A glutamate sat at the heart of this site, on a helix with acidic neighbours to one side and a pair of arginines to the other. It belonged to the target, an Smr domain-containing protein from Bacillota, and a nearby strand and loop completed the surface facing the nanobody binder.

Target sequence: MISSTIDLHQLTVVEAKDELDRTMDRLPKGTLELVVIHGFRHGQRLKSFVNRYQHPRINRKMKTLNPGQTIFVLKL

Starting nanobody: QVQLQESGGGLVQAGGSLRLSCTTSGLTSDILLMSWFRQAPGEEREFVGAIRLRYGKTDYADSVKGRFTISRDNAKNTFYLQMNSLKTEDTAVYYCAAAENSDIRNAGAYNYWGQGTQVTVSS

Predicted starting complex, target first:
């Protein structure tokens, strides 16, 4: 309810965009964060894509100690 | 309504092979994942593998990678888990599950579950 997760690992950038667009458009109102799993070790393309990704619902993006994920903090 | 039913479980000797089936009905375009989980007595459900329905891409737990393969037969509305080189630690109840999200390895994120089928691997 408050936090959701999406796992993009092993997707191409095109596929990841499709998944993210669908998810961001459908997240219930009141969702505070989306945890985006993009991987780290063998694929910098997804991390870079997630860092660049734009959507009206995103307030800001946060890093964690896990380099394979990024948190989208959402507008209320 | 989405319904899932596993079949094909049984007793097999270590090193052997077994194919599980997950027959589905009522799958909608909202279903993004079909996955297999397993549960040994006294343990939590463990991710085995998944297929992303939109792209056909699969993901497997490290413990089964290279030995287990997920496939689908759209004409029969059935997903398969081919299990090769079975080990005694593969003994568990196997469940198929479906999710409307992309949180692949998290059992708590799955919306629909089958009843399970027992796989027993003897030494």
């Amino acid at each position: 309810m408050i936090s959701s997760t999406i796992d993009l690992h092993q997707l191409t950038v095109v596929e990841a965009k499709d998944e993210l667009d669908r998810t961001m458009d459908r997240l219930p109102k009141g969702t505070l964060e989306l945890v985006v799993i993009h991987g780290f070790r063998h694929g910098q393309r997804l991390k870079s894509f997630v860092n660049r990704y734009q959507h009206p619902r995103i307030n800001r993006k946060m890093k964690t100690l896990n380099p394979g994920q990024t948190i989208f903090v959402l507008k209320l | 309504q989405v319904q899932l039913q596993e079949s094909g479980g049984g007793l097999v000797q270590a090193g052997g092979s077994l194919r599980l089936s997950c027959t589905t009905s009522g799958l909608t375009s909202d279903i993004l994942l079909m996955s297999w989980f397993r549960q040994a007595p006294g343990e939590e459900r463990e991710f085995v593998g998944a297929i992303r329905l939109r792209y056909g891409k699969t993901d497997y737990a490290d413990s089964v990678k290279g030995r287990f393969t997920i496939s689908r037969d759209n004409a029969k509305n059935t997903f398969y888990l081919q299990m090769n080189s079975l080990k005694t630690e593969d003994t568990a109840v196997y469940y198929c599950a479906a999710a409307e999200n992309s949180d692949i390895r998290n059992a708590g994120a799955y919306n629909y579950w089958g009843q399970g089928t027992q796989v027993t691997v003897s030494s």

All structures here were computer models of the two proteins together, and all outcomes were predicted from them rather than measured. Residues are numbered sequentially along each chain, not by an antibody scheme.

That glutamate, target Glu19, initially formed hydrogen bonds with Tyr55 and Ser102 of the binder. Of the binder's three recognition loops, CDR1 faced target Arg22 and Arg26, CDR2 spanned the target's loop and the acidic part of its helix, and CDR3 lay along the strand from target Thr5 to Asp7.

The first variant, Leu32Asp + Arg52Tyr + Tyr55Asn, ranked far worse than the starting design. Binder Leu32 had rested against target Arg22, Arg52 had hydrogen-bonded to the backbone of target Asp7 and His9, and Tyr55 had nestled among target Leu11, Glu15 and Glu19. The variant could not be placed reliably on the target, so its new contacts were unknown.

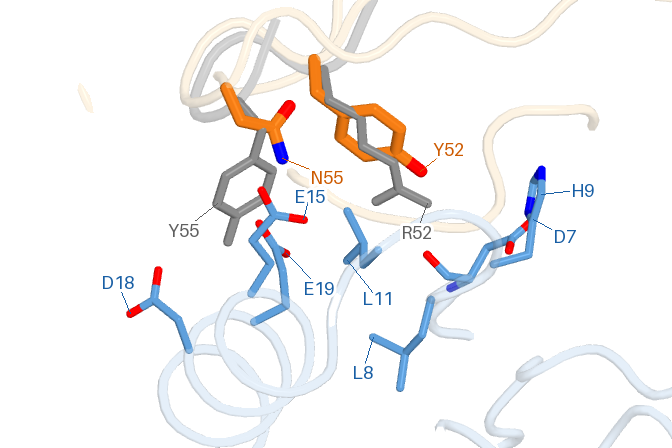
Tyr55Asn and Arg52Tyr laid onto the earlier design's pose, with old side chains gray, new ones orange, and target residues including Asp7, Leu11 and Glu19 blue. These views use one predicted model apiece and draw its polar contacts as dashes; the text goes by what most predictions agree on, which may be fewer bonds.

Asp59Lys + Ile104Val also had a strongly negative predicted effect. In the starting design, Asp59 of CDR2 hydrogen-bonded to target His9, and Ile104 of CDR3 leaned on target Asp7. Reversing a charge was chemically more drastic than trimming a methyl group, making lysine the likelier cause, though no dependable model showed this.

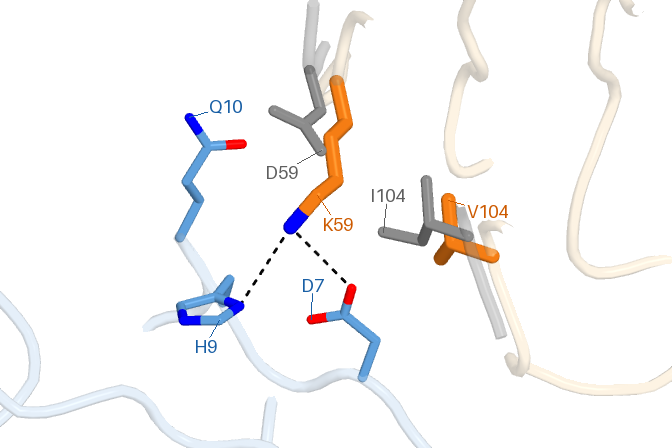
Asp59Lys and Ile104Val beside target Asp7, His9 and Gln10.

With Tyr55Phe + Lys57Arg + Ser102Asn, the design ranked worse. Binder Lys57 had formed a salt bridge, a close pairing of opposite charges, with target Glu15, and arginine preserved the charge. The other mutations removed hydroxyls from residues hydrogen-bonded to target Glu19. That was a plausible cost, but the new arrangement remained uncertain.

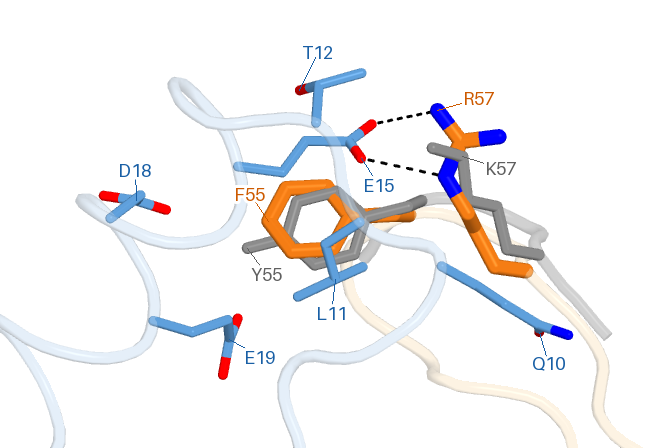
Tyr55Phe and Lys57Arg near target Leu11, Glu15, Asp18 and Glu19.

Asp30Glu + Lys57Asn + Ile104Thr ranked far worse. It lengthened the CDR1 acid that had paired with target Arg22 and Arg26, removed the positive charge facing target Glu15, and made the side chain against target Asp7 smaller and more polar. No trustworthy complex emerged, and the effects could not be separated.

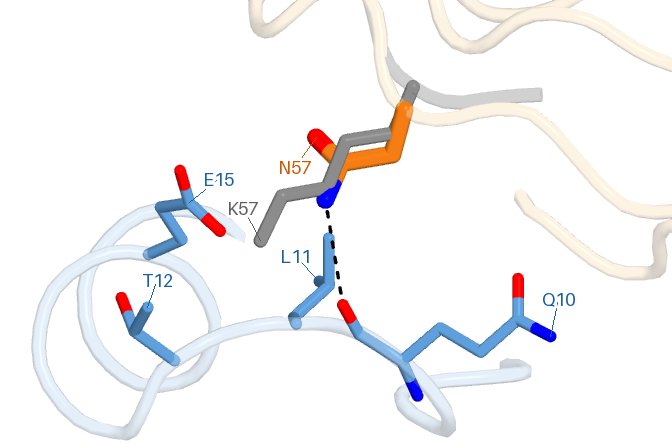
Lys57Asn with target Gln10, Leu11, Thr12 and Glu15.

For Arg52Tyr + Arg54Gly, the predicted effect was strongly negative. Binder Arg52 had reached the target backbone, while Arg54 had formed a salt bridge with target Asp18. The modelled position was unreliable, but taking both positive charges out of CDR2 probably made it a poorer match for an acidic surface.

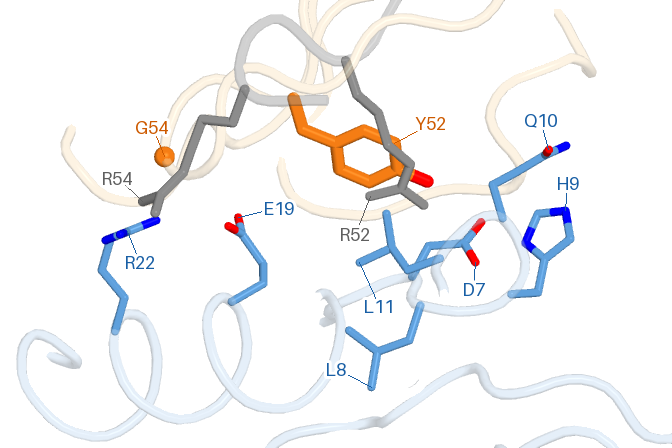
Arg52Tyr and Arg54Gly near target Asp7, His9, Glu19 and Arg22.

Arg52Tyr + Asp59Gln ranked worse than the starting design. Both original residues had hydrogen-bonded to target His9, with Arg52 addressing its backbone. Tyrosine and glutamine can form hydrogen bonds too, but with different reach and geometry, and the model was too uncertain to say whether they did.

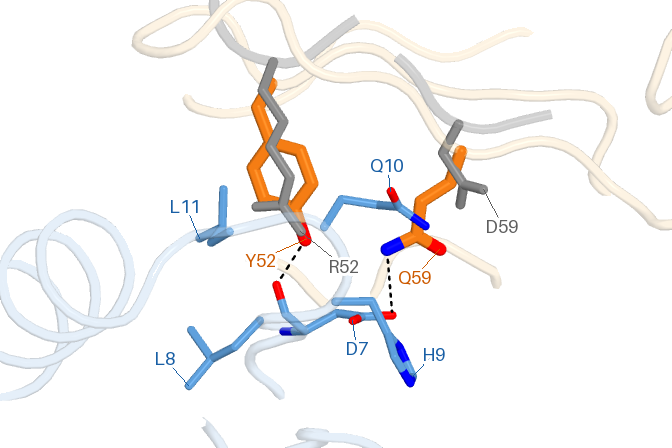
Arg52Tyr and Asp59Gln alongside target Asp7 through Leu11.

The pair Asp30Glu + Arg52Thr ranked far worse, leaving the starting nanobody as the best design so far. Glutamate retained the charge that had faced the target's arginines, whereas threonine was probably too short to reproduce the backbone bonds of binder Arg52. Again, no convincing placement was found.

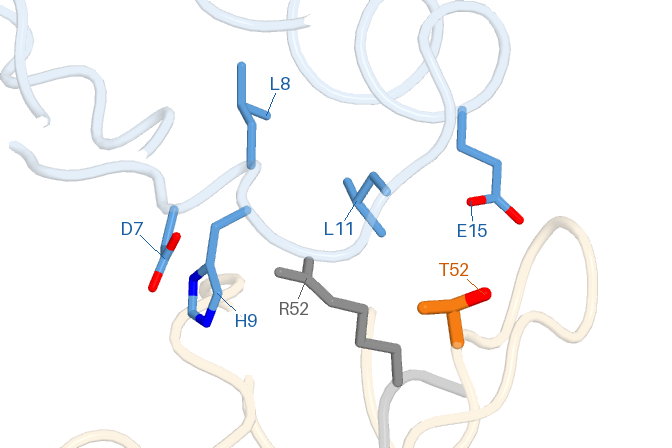
Arg52Thr with target Asp7, His9, Leu11 and Glu15.

Leu32Arg + Lys57Arg ranked far better, and both mutations were carried forward. Where leucine had simply rested on target Arg22, binder Arg32 kept that contact and added a salt bridge to target Glu19, plus hydrogen bonds to target Thr23 and the Arg22 backbone. These apparently outweighed its closeness to the positive charges of target Arg22 and Arg26.

Binder Arg57 kept the salt bridge to target Glu15 and exchanged a bond to the target Gln10 backbone for packing against target Leu11. Binder Tyr55 and Ser102 also engaged target Glu19 more fully. The richer contacts suggested position 32 as the larger contributor, but neither mutation was tested alone.

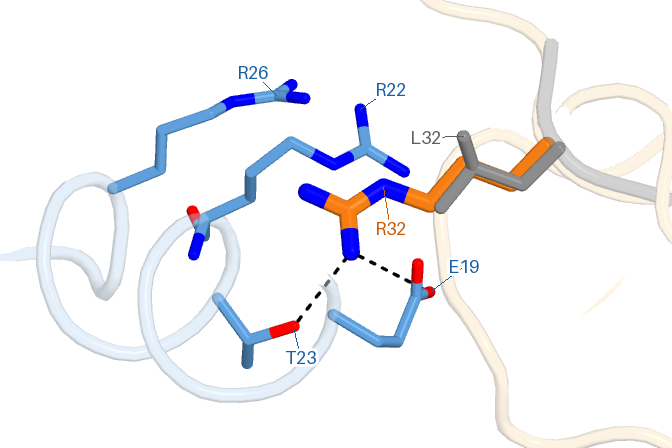
Leu32Arg beside target Glu19, Arg22, Thr23 and Arg26.

Made on this new background, Asp59Asn + Ser102Val ranked far worse. Binder Asn59 hydrogen-bonded to target Gln10 instead of His9. Val102 kept the backbone-to-backbone bond with target Asp7, which needs no particular side chain, but had no hydroxyl to offer target Glu19. Binder Tyr55 also lost its bond to that glutamate's side chain, suggesting a wider loosening of the polar network.

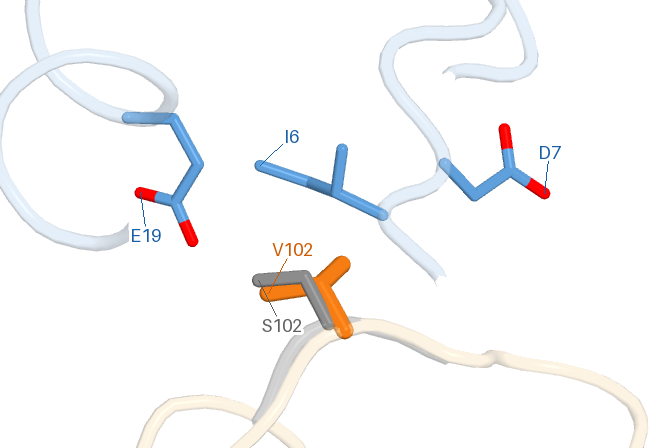
Ser102Val with target Ile6, Asp7 and Glu19.

Arg52His + Arg57Lys had a large negative predicted effect. Binder His52 lay against target Glu19, giving up the arginine's hold on target Leu11 and the backbone of Asp7 and His9. Lys57 resumed its original contacts, including the salt bridge to target Glu15, so the loss at position 52 looked the more serious.

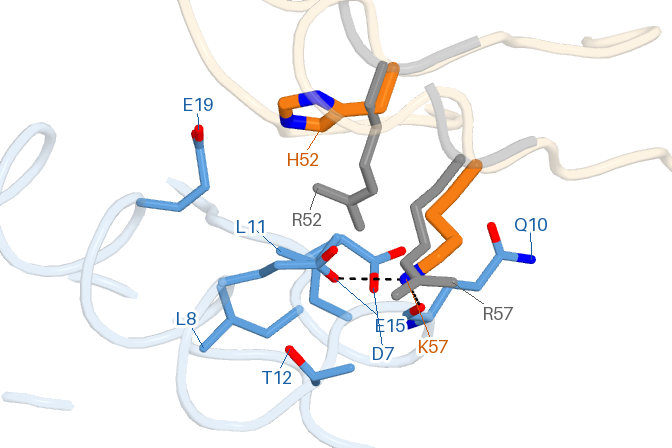
Arg57Lys and Arg52His near target Asp7, Gln10, Glu15 and Glu19.

Arg52Asn + Asp59Thr ranked far worse than the best design so far. Charged binder residues that had contacted the target loop from His9 to Leu11 became short, neutral ones. Their hold on that loop may have been lost, although the complex was too poorly defined to inspect.

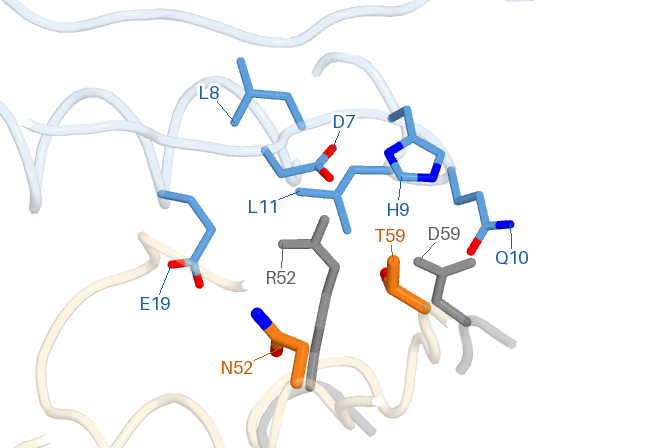
Arg52Asn and Asp59Thr beside target Asp7, His9, Gln10 and Leu11.

The prediction for Asp30Asn + Arg52Gly + Arg54Lys was strongly negative. Binder Asp30 had only grazed target Arg26 in this background, and lysine at 54 preserved the charge facing target Asp18. Removing the whole side chain at 52 was therefore the leading suspect, with no reliable structure to confirm it.

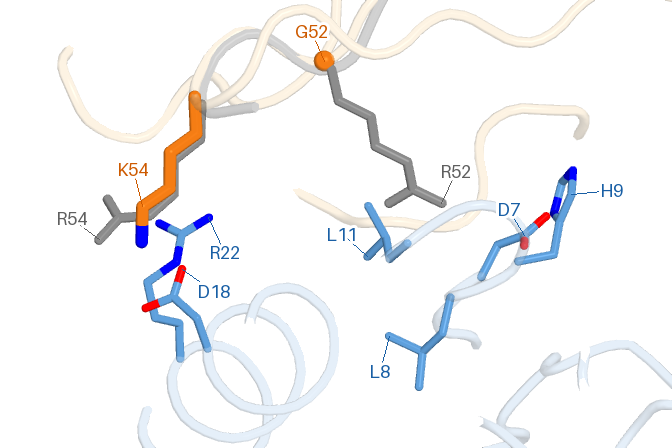
Arg52Gly and Arg54Lys laid onto the earlier design's pose, near target Asp7, His9, Asp18 and Arg22.

Arg32Leu + Arg57Lys + Ser102Thr ranked far worse. Back at position 32, leucine merely brushed target Glu19, and the arginine's network along the helix was gone. Binder Lys57 still paired with target Glu15. Thr102 kept only the backbone bond to target Asp7, so retaining a hydroxyl did not guarantee serine's bond to target Glu19. The reversions alone could have accounted for the drop.

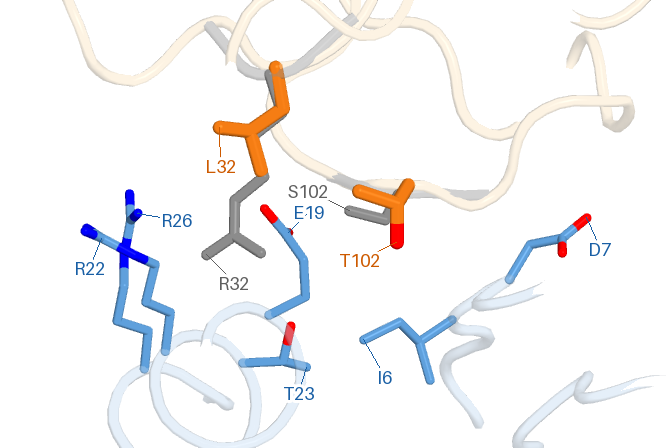
Ser102Thr and Arg32Leu with target Asp7, Glu19, Arg22 and Thr23.

With Asp30Gln + Arg54Tyr, the predicted effect was large and negative. Binder Gln30 found no lasting partner, and Tyr54 only skimmed target Asp18 and Arg22. Binder Arg32 and Tyr55 lost some helix contacts as well. Arg54 had sat near the like charge of target Arg22, but relieving that repulsion apparently did not repay the loss of its salt bridge to target Asp18.

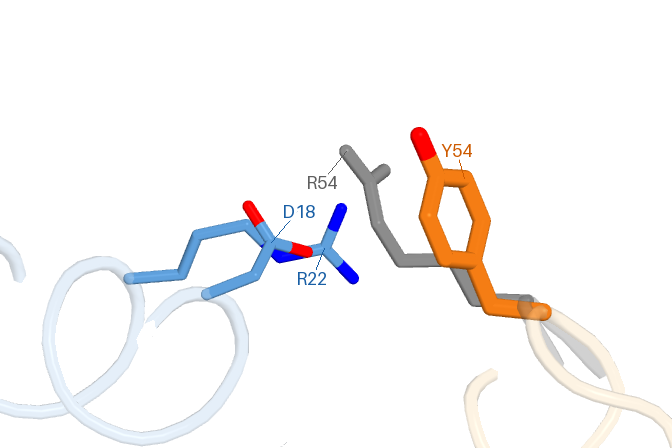
Arg54Tyr beside target Asp18 and Arg22.

Tyr55Phe + Asp59Ser ranked far worse. Binder Phe55 still packed against the helix, at target Glu15 and Asp18, but made none of the tyrosine's hydrogen bonds to target Glu15, Asp18 and Glu19. Ser59 lost the bond to target His9 and scarcely reached Gln10. An aromatic ring alone seemed insufficient in this polar spot, though the serine may have shared the blame.

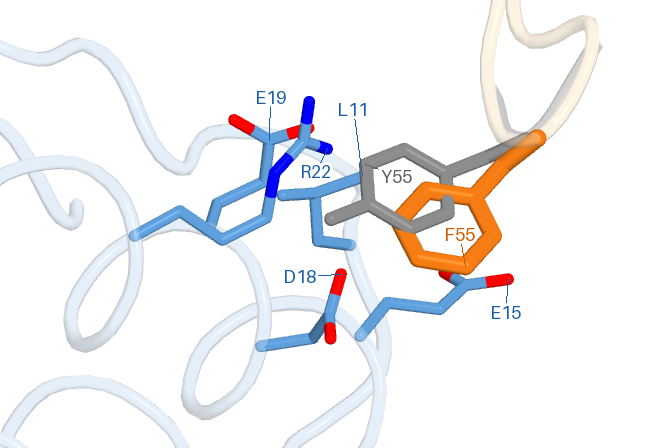
Tyr55Phe among target Leu11, Glu15, Asp18 and Glu19.

In CDR3, Asn101Thr + Ser102Leu + Ile104Met ranked worse. Position 101 remained without a stable contact, and Met104 rested on target Asp7 as isoleucine had. Leu102 kept the backbone bond and packed against target Ile6 and Glu19, but could not hydrogen-bond to the glutamate. Neighbouring contacts shifted both ways, with binder Tyr55 leaving target Leu11. The added packing may have only partly offset these losses.

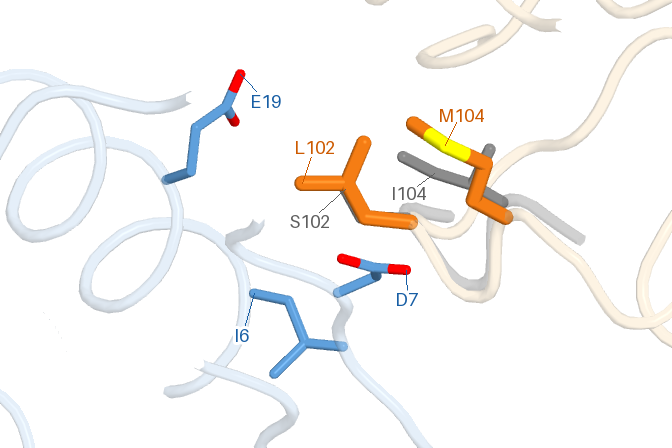
Ser102Leu and Ile104Met near target Ile6, Asp7 and Glu19.

Tyr55Asp + Asp59Ser + Asp103Glu had a strongly negative predicted effect. An acid replaced the ring that had lain among target Glu15, Asp18 and Glu19, probably removing packing and adding repulsion. The other mutations altered the binder's partners for target His9 and Thr5. No credible binding geometry was obtained.

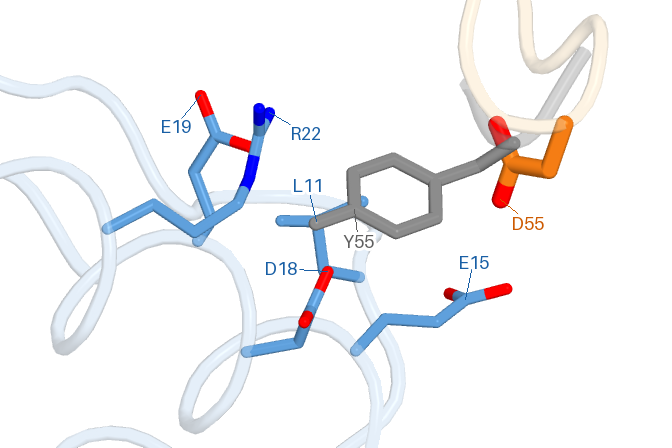
Tyr55Asp laid onto the earlier design's pose, with target Leu11, Glu15, Asp18 and Glu19.

Met34Leu + Asn101Thr + Ile104Val ranked better and became the best design so far. Binder positions 34 and 101 had no persistent contact with the target before or after, and Val104 sat against target Asp7 just as isoleucine had. The contacts did not explain the gain, though a subtle effect on loop shape was possible.

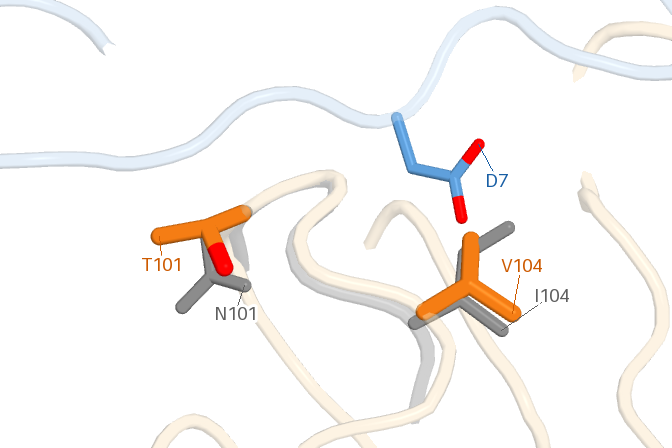
Ile104Val and Asn101Thr with target Asp7.

Against that design, Asp30Leu + Arg32Lys ranked worse. Binder Asp30 had formed a salt bridge with target Arg26 in this background, and leucine supplied nothing in its place. Lys32 kept the salt bridge to target Glu19 but lost the packing and the hydrogen bonds to target Thr23 and the Arg22 backbone. Arginine's broad, flat end group seemed to offer more than charge, although the loss at position 30 could also have mattered.

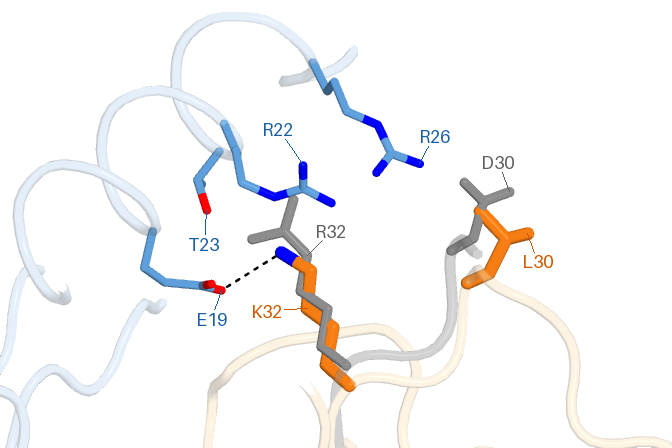
Arg32Lys and Asp30Leu beside target Glu19, Arg22, Thr23 and Arg26.

The best design overall carried Leu32Arg + Met34Leu + Lys57Arg + Asn101Thr + Ile104Val. It ranked far better than the starting nanobody, and its interface was modelled with confidence.

Final nanobody: QVQLQESGGGLVQAGGSLRLSCTTSGLTSDIRLLSWFRQAPGEEREFVGAIRLRYGRTDYADSVKGRFTISRDNAKNTFYLQMNSLKTEDTAVYYCAAAETSDVRNAGAYNYWGQGTQVTVSS

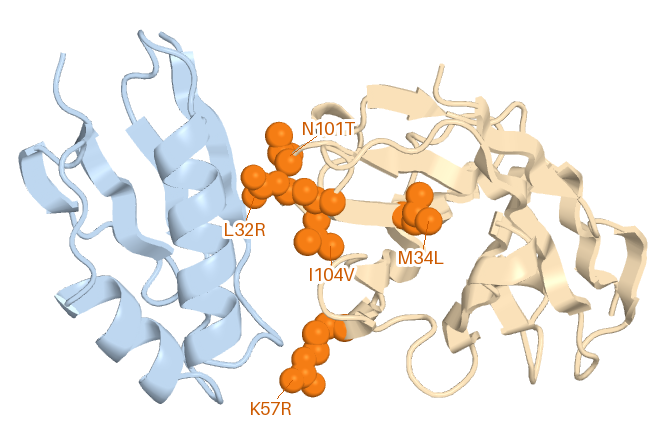
The whole final complex, with the target pale blue, the binder pale orange and side chains that differ from the start as orange spheres.

The predictions favored a binder that met the target's acidic helix with long, positively charged side chains and well-placed hydroxyls. Around target Glu19, that meant arginine at binder position 32, tyrosine at 55 for both packing and hydrogen bonding, and a small serine at 102, whose backbone also held the target strand. Binder Arg54 and Arg57 paired with target Asp18 and Glu15, respectively. Binder Arg52 reached the backbone of target Asp7 and His9, and every variant that replaced it ranked worse.

At the edges, the favored design kept Asp30 facing target Arg26, Asp59 beside the target loop and Asp103 against target Thr5, while either valine or isoleucine at 104 could pack against target Asp7. The predictions argued against shortening or neutralizing the interface arginines, removing the hydroxyls at 55 and 102, or placing an acid against the acidic patch. Because mutations always came in groups, these preferences were better supported as a pattern than as rules for single positions.